The target was small ribosomal subunit protein uS17 from Chloroflexota. Its binding site lay mostly on beta strands, where hydrophobic side chains and accessible backbone groups sat among charged residues.

Target sequence: MKKKPKSLVGRVVSDKMDKTVIVVVERLQQHRFYGKVIRNVKRYKAHDEENDSHTGDLVRIEESRPLSKEKRWTVAEILERSK

Starting nanobody (VHH) sequence: EVQLLESGGGLVQPGGSLRLSCAASGFTVYDSAMSWVRQAPGKGPEWVSGIEANSDDTYYADSVQGRFTISRDNSKNTLYLQMNSLRAEDTAVYYCARLIELYYSSGNPEYYLASRGQGTLVTVSS

Backbone model:
């Protein structure tokens, strides 16, 4: 059985770079709705081959082969466009 | 466009009640995992209550169990938080949050903040 790549969901905060976006991922890291919620906020540099995602969009990013030291994620899906 | 608009906050005395509303547009509330999160001055965010997507299952933080009730009205696409027996420590800005579920090969879902409103202030004071 082939293991699926790790995915994260976040919001594009910068689309100024060619084929690259900065995505802020805010994650709730405990059991769903149970007990103390640990808010985890991280920024990820993600590859966007088509330059299709823009600031404000909600995107799903997937772990990919490293494209550079900092670029190990790719935009897999635009879940909601800002406009 | 996804929007969440909280309302119903205000000043109330200890022991009193308030009902918070969160009017949603751009998505169907029933199809999303929804929650209430609050933030008191000078403190970090605290999860308060949640309701499952496509289900009537509800969950509460220990600090509010038995006093608060989360619900939704699908015909109005609105989430509610009924707050009873209010205490000074309930003073906070209350946010309505829409969550996205994802899971990995482990099978357990993780929840990601998709949208949050601007919040509504609840002040509990004598």
């Amino acid at each position: 059985m082939k293991k699926k790549p790790k995915s994260l969901v976040g919001r594009v905060v910068s689309d100024k770079m060619d084929k690259t976006v900065i995505v802020v991922v805010e994650r709730l890291q405990q059991h769903r709705f149970y007990g103390k919620v640990i808010r985890n906020v991280k920024r990820y540099k993600a590859h966007d081959e088509e330059n299709d995602s823009h600031t404000g969009d909600l995107v799903r990013i997937e772990e990919s082969r490293p494209l550079s030291k900092e670029k190990r994620w790719t935009v897999a899906e635009i879940l909601e466009r800002s406009k | 466009e996804v929007q969440l608009l909280e309302s119903g906050g205000g000043l109330v005395q200890p022991g009193g009640s308030l009902r918070l509303s969160c009017a949603a547009s751009g998505f169907t509330v029933y199809d999303s995992a929804m929650s209430w999160v609050r933030q008191a001055p000078g403190k970090g965010p605290e999860w308060v209550s949640g309701i499952e997507a496509n289900s009537d299952d509800t969950y509460y933080a220990d600090s509010v169990q038995g006093r608060f009730t989360i619900s939704r009205d699908n015909s109005k696409n609105t989430l509610y938080l009924q707050m009873n027996s209010l205490r000074a420590e309930d003073t906070a800005v209350y946010y309505c949050a829409r969550l996205i579920e994802l899971y990995y090969s482990s099978g357990n879902p993780e929840y990601y903040l998709a949208s949050r409103g601007q919040g509504t202030l609840v002040t509990v004071s004598s």

All structures and binding effects here were predicted by a model, and experiments might show something different. Residues are numbered sequentially along each chain, without an antibody numbering scheme.

The starting nanobody met the target mainly through CDR3. Binder I100, L102 and Y112 gathered around target V9, while binder Y111 and L113 formed backbone hydrogen bonds with target L28 and E26. Salt bridges joined binder R98 to target E80 and binder E110 to target R27, and the binder's framework W47 rested against target V37. Each design below made its swaps in the best nanobody so far, called the parent, and was compared with it.

The first design carried L113->H in CDR3, and predicted affinity fell. The leucine had lain against target E26 while hydrogen bonding to it through the backbone. Histidine can offer the same backbone groups, so its polar ring was the likelier problem, although the variant could not be placed on the target reliably.

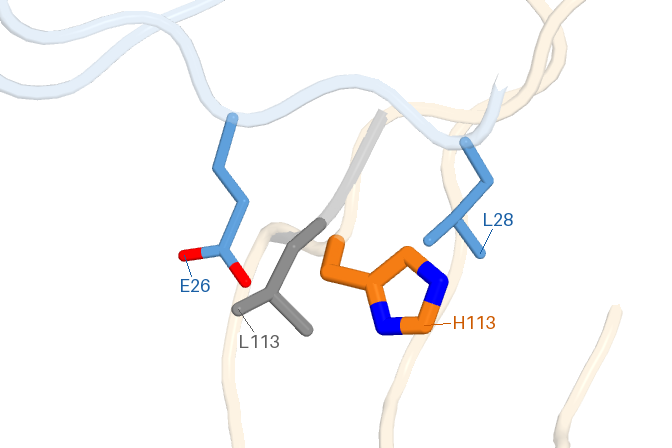
L113->H is overlaid on the parent's pose near target E26 and L28, with the old side chain gray, the new one orange and target residues blue. In every panel, a dashed line is a polar contact in that particular model; the discussion ignores those that don't recur across predictions.

With Y112->V, also in CDR3, the design ranked lower. The tyrosine had covered a largely hydrophobic patch formed by target L8, V9, V25 and R27. Valine's contacts were uncertain, but such a short, branched side chain probably could not span the same surface.

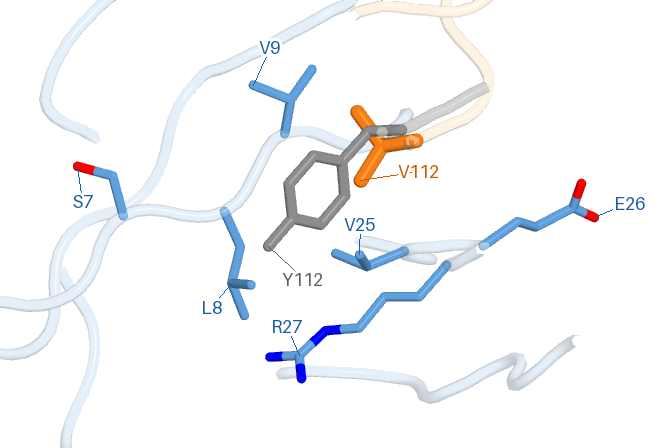
Y112->V is shown with target L8, V9, V25 and R27.

The neighboring swap Y111->E was computed to be unfavorable. This tyrosine's only steady contact had been a backbone hydrogen bond with target L28, which does not explain a side-chain preference. A new negative charge near target E26 may have been unwelcome, though there was no dependable pose to confirm it.

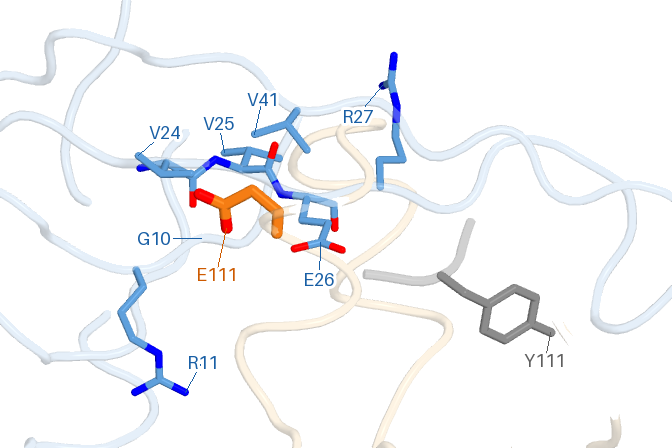
Y111->E is laid onto the parent's pose near target V25, E26 and R27.

Pairing I51->V in CDR2 with S105->T in CDR3 left predicted affinity about the same. Binder I51 had made no consistent contact, while S105 had leaned on target K3. Each swap amounts to about a methyl group, which fits a neutral result, but the new contacts were unresolved. Neither was kept.

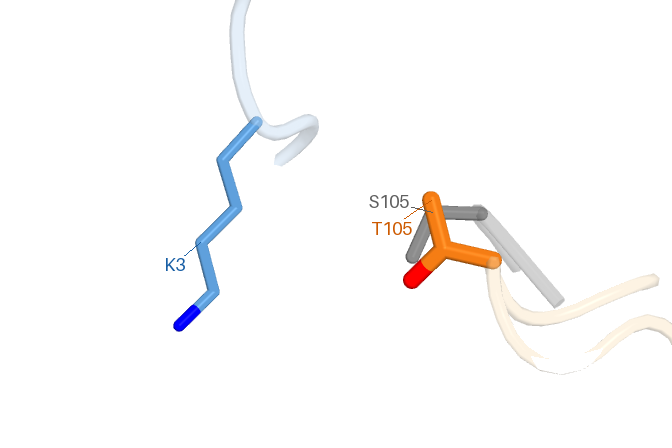
S105->T is shown beside target K3.

Predicted affinity fell with Y112->E. The aromatic ring on target L8, V9, V25 and R27 gave way to a carboxylate whose position could not be established. Glutamate could in principle pair with the arginine, but any such gain was presumably outweighed by lost packing and the cost of placing a charge against nonpolar side chains.

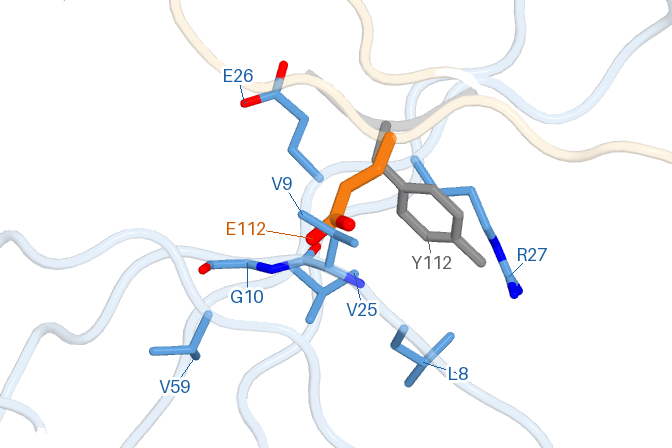
Y112->E is overlaid on the parent's pose beside target L8, V9, V25 and R27.

The design with Y112->F ranked higher and became the parent. Phenylalanine covered target L8, V9, V25 and R27 just as tyrosine had, and differed only in lacking the hydroxyl. Together with the valine and glutamate results, this suggested that the patch suited a broad, nonpolar ring. A hydroxyl that is partly shielded from water can be costly unless it finds a hydrogen-bond partner.

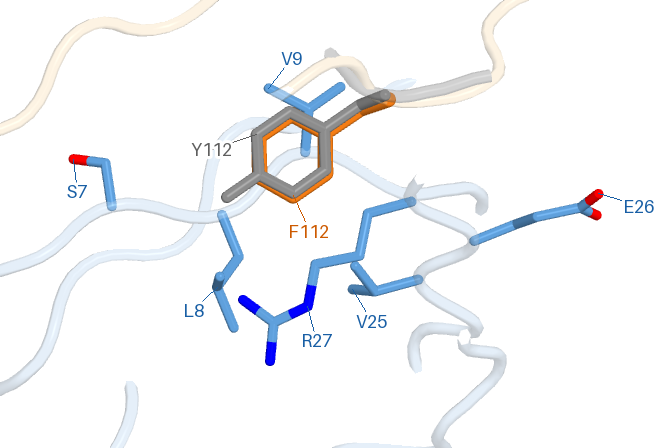
Y112->F is shown against target L8, V9, V25 and R27.

I100->W in CDR3 was computed to be strongly unfavorable. The isoleucine had sat against target V9, and no trustworthy binding arrangement emerged with tryptophan. Both residues are hydrophobic, so a plausible reading is that the much larger indole did not fit the available space.

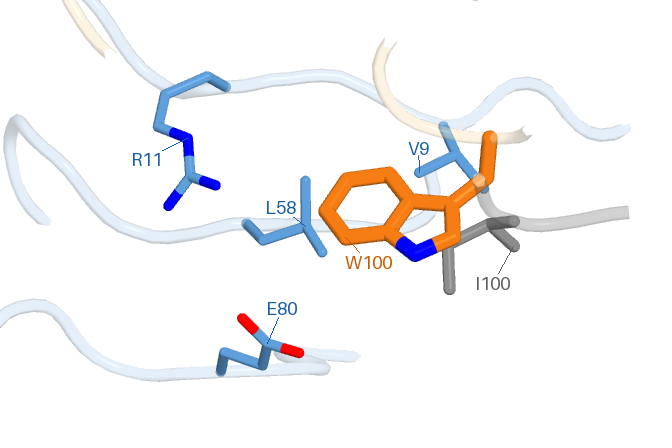
I100->W is laid onto the parent's pose among target V9, R11, L58 and E80.

Combining Y111->D and F112->M made predicted affinity fall sharply. In the parent, these CDR3 positions supplied the backbone bond to target L28 and the ring over target L8, V9, V25 and R27. The variant's placement was uncertain. Either the added charge or the exchange of a flat ring for a flexible chain could have contributed.

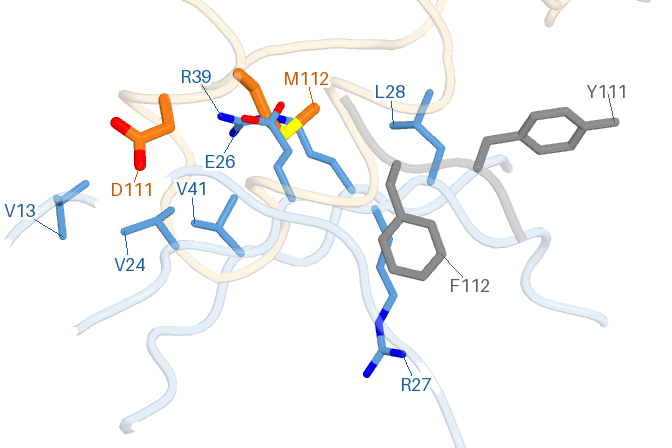
Y111->D and F112->M are overlaid on the parent's pose near target E26, R27 and L28.

A design with I100->M and E110->M, both in CDR3, ranked lower. Binder M100 still touched target V9 and also reached L79. Binder M110 lay against target R27, but gave up the glutamate's salt bridge to it and a hydrogen bond that this parent made to target Q29. The lost polar contacts may have outweighed the added packing, although neither swap was tested alone.

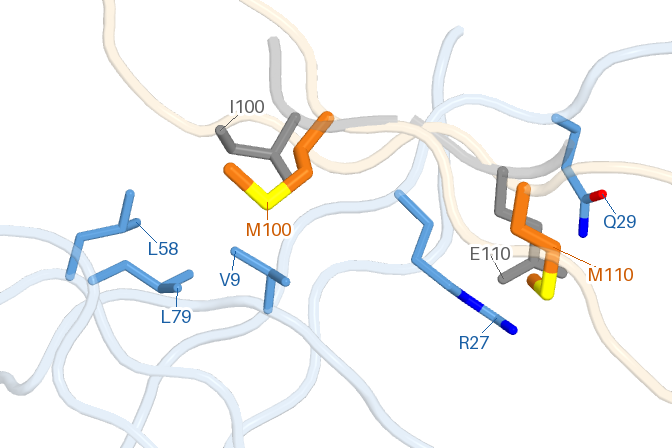
I100->M and E110->M are shown with target V9, R27, Q29 and L79.

L113->K ranked far below the parent. Lysine might seem a natural partner for target E26, against which the leucine had packed, but no credible pose supported a salt bridge. As with histidine, the result suggested that this position favored a nonpolar side chain lying along the glutamate's carbon atoms.

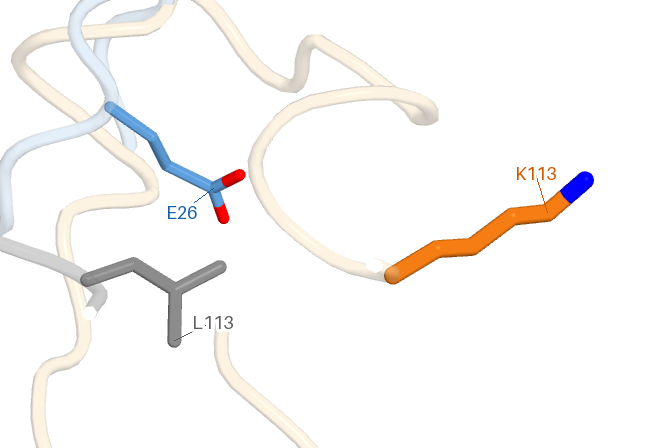
L113->K is laid onto the parent's pose beside target E26.

The CDR3 pair Y111->I and S115->W was computed to be highly unfavorable. Binder Y111 had bonded to the backbone of target L28, and binder S115 had only grazed target R11. The replacements could not be located with confidence. Loss of the tyrosine ring and crowding by the tryptophan were both possible causes.

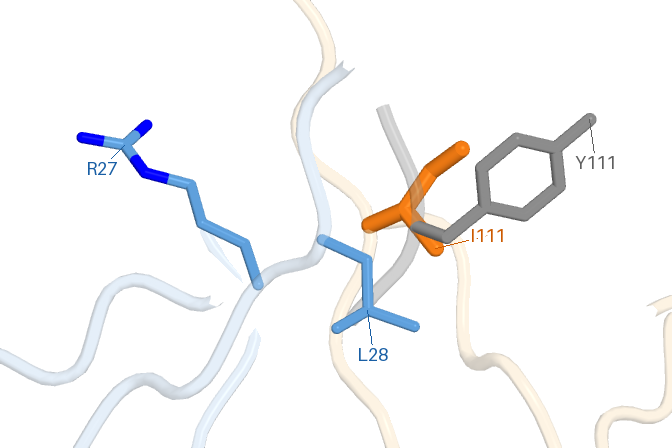
Y111->I is overlaid on the parent's pose near target R27 and L28.

Predicted affinity fell steeply with R98->N, at the base of CDR3. The arginine had formed a salt bridge with target E80. Asparagine is neutral and much shorter, so it could not reproduce that pairing, and the prediction did not settle on a clear complex.

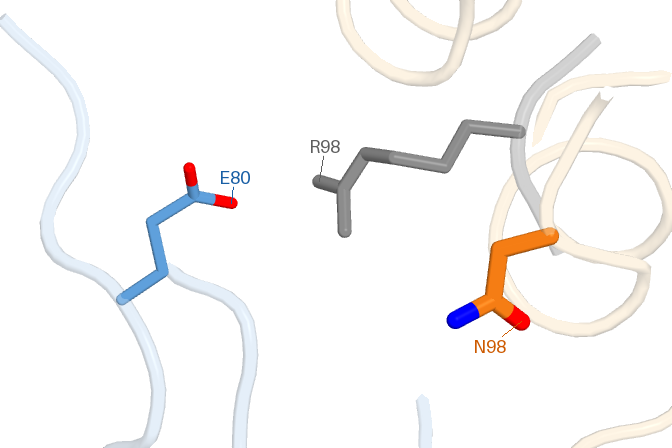
R98->N is shown with target E80.

The swap R98->H ranked far lower as well. Histidine is mostly uncharged at neutral pH and lacks arginine's reach toward target E80. Its contacts were also undetermined, but the two swaps together pointed to the importance of a long, positively charged side chain here.

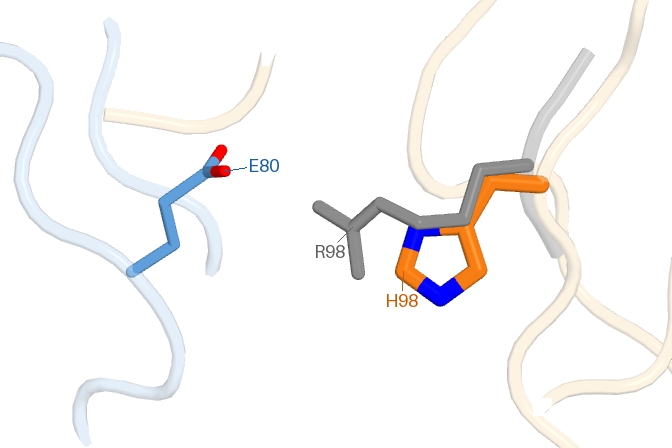
R98->H is shown with target E80.

Y104->D together with L113->I, both in CDR3, ranked about level with the parent and was not carried forward. Binder Y104 had touched target K6 and hydrogen bonded to the backbone of target S7, whereas D104 made no lasting contact. Binder I113 preserved the packing and backbone bond with target E26. Elsewhere, binder R116 gained a salt bridge to target E26 but approached the like charge of target R39, so gains and losses may have canceled.

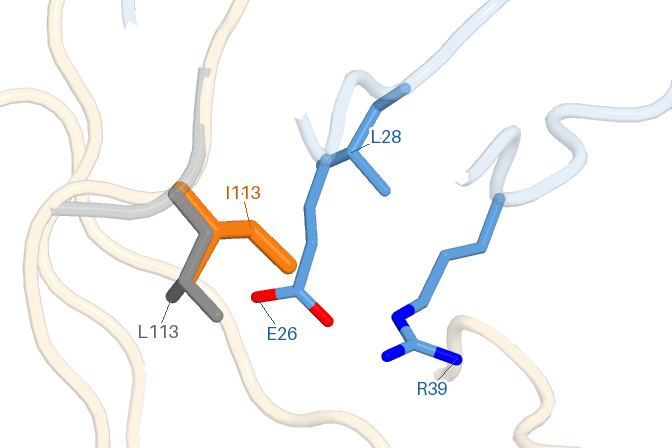
L113->I is shown with target E26, L28 and R39.

When E110->D accompanied L113->I, predicted affinity fell. Binder D110 packed against target R27 and kept the salt bridge, but lost the hydrogen bond to target Q29. Binder I113 retained its contacts with target E26 and added L28. Binder S115 also gained a hydrogen bond to target R11, while binder R116 neared target R39 without the offsetting salt bridge. The shorter acid or that repulsion could have been responsible.

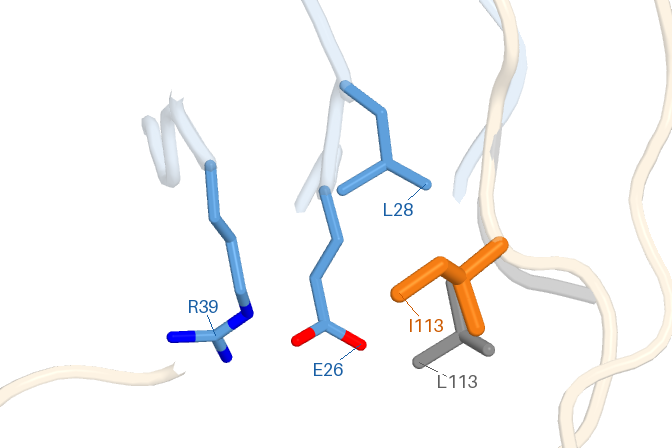
L113->I is drawn beside target E26, L28 and R39.

F112->K was computed to be very unfavorable. It removed the ring from target L8, V9, V25 and R27, and left the binding geometry in doubt. A positive charge would probably be poorly suited both to the hydrophobic patch and to its arginine, consistent with the preference for a nonpolar ring.

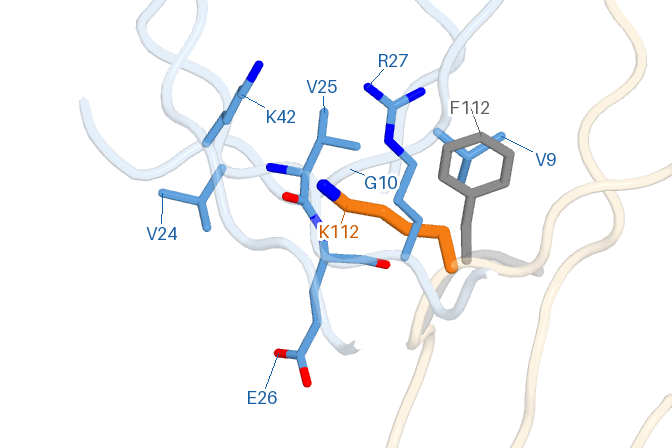
F112->K is laid onto the parent's pose near target V9, V25, E26 and R27.

Predicted affinity rose with E101->T in CDR3, and this design became the parent. Neither glutamate nor threonine made a steady contact with the target, so the contacts did not explain the gain. An indirect effect on the loop was possible, since the position lay between the binder's contacting residues I100 and L102.

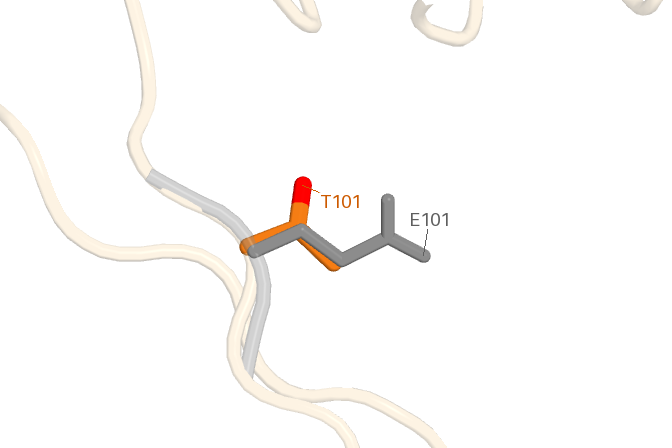
E101->T is shown with no target residue close enough to be drawn.

The combination of S32->Y in CDR1 and Y104->D in CDR3 was computed to be favorable, and both swaps were kept. Binder position 32 had no consistent target contact before or after, while D104 again gave up the tyrosine's contacts with target K6 and S7. Nothing in these contacts accounted for the improvement, and neither swap was isolated, so the credit belonged to the pair.

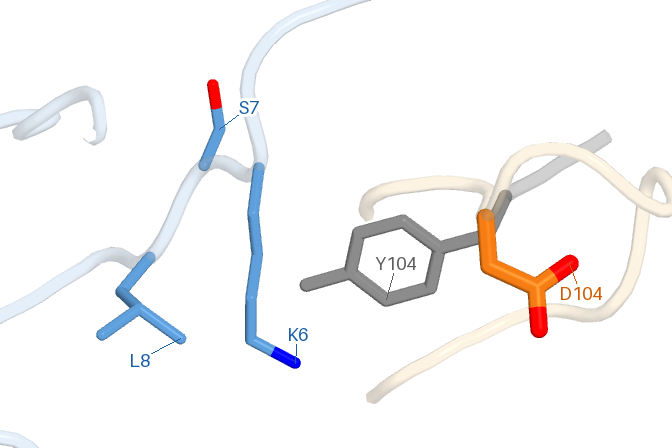
Y104->D is shown with target K6, S7 and L8.

That design was the best overall, carrying S32->Y, E101->T, Y104->D and Y112->F. It ranked far higher than the start, and its interface was predicted with moderate confidence.

Final nanobody sequence: EVQLLESGGGLVQPGGSLRLSCAASGFTVYDYAMSWVRQAPGKGPEWVSGIEANSDDTYYADSVQGRFTISRDNSKNTLYLQMNSLRAEDTAVYYCARLITLYDSSGNPEYFLASRGQGTLVTVSS

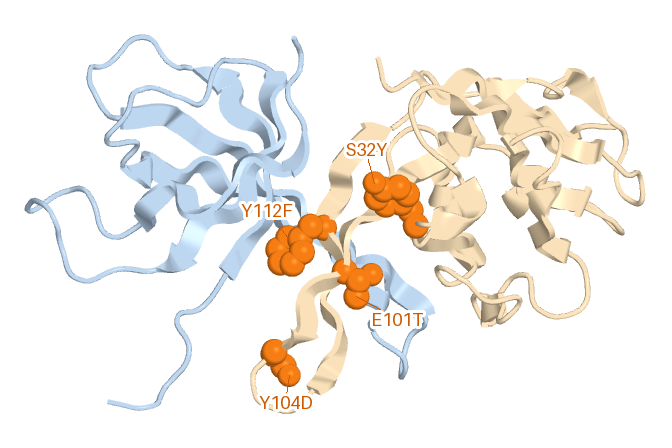
The whole final complex is shown with the target pale blue, the binder pale orange and the side chains that differ from the start as orange spheres.

Against this target, the predictions favored a CDR3 that covered the hydrophobic strand surface while pairing with the target's backbone. Phenylalanine was the best residue tried at binder position 112, over target L8, V9, V25 and R27, with binder I100 and L102 adding aliphatic contacts around target V9. On either side of the ring, binder Y111 and L113 held the backbone bonds to target L28 and E26. Position 113 favored leucine, although isoleucine preserved its contacts. Binder A114 met target R11 and L58, and the binder's framework P45 and W47 rested on target R39 and V37, though these positions, like L102, were never varied.

The predictions also favored long, complementary charges around that core: arginine at binder position 98 for target E80 and, less certainly, glutamate at binder position 110 for target R27. Binder T101 and the Y32 and D104 pair were preferred despite making no steady contact. The binder changes to avoid were a small or charged residue at 112, histidine or lysine at 113, an acid at 111, tryptophan at 100, and a shorter, neutral side chain at 98.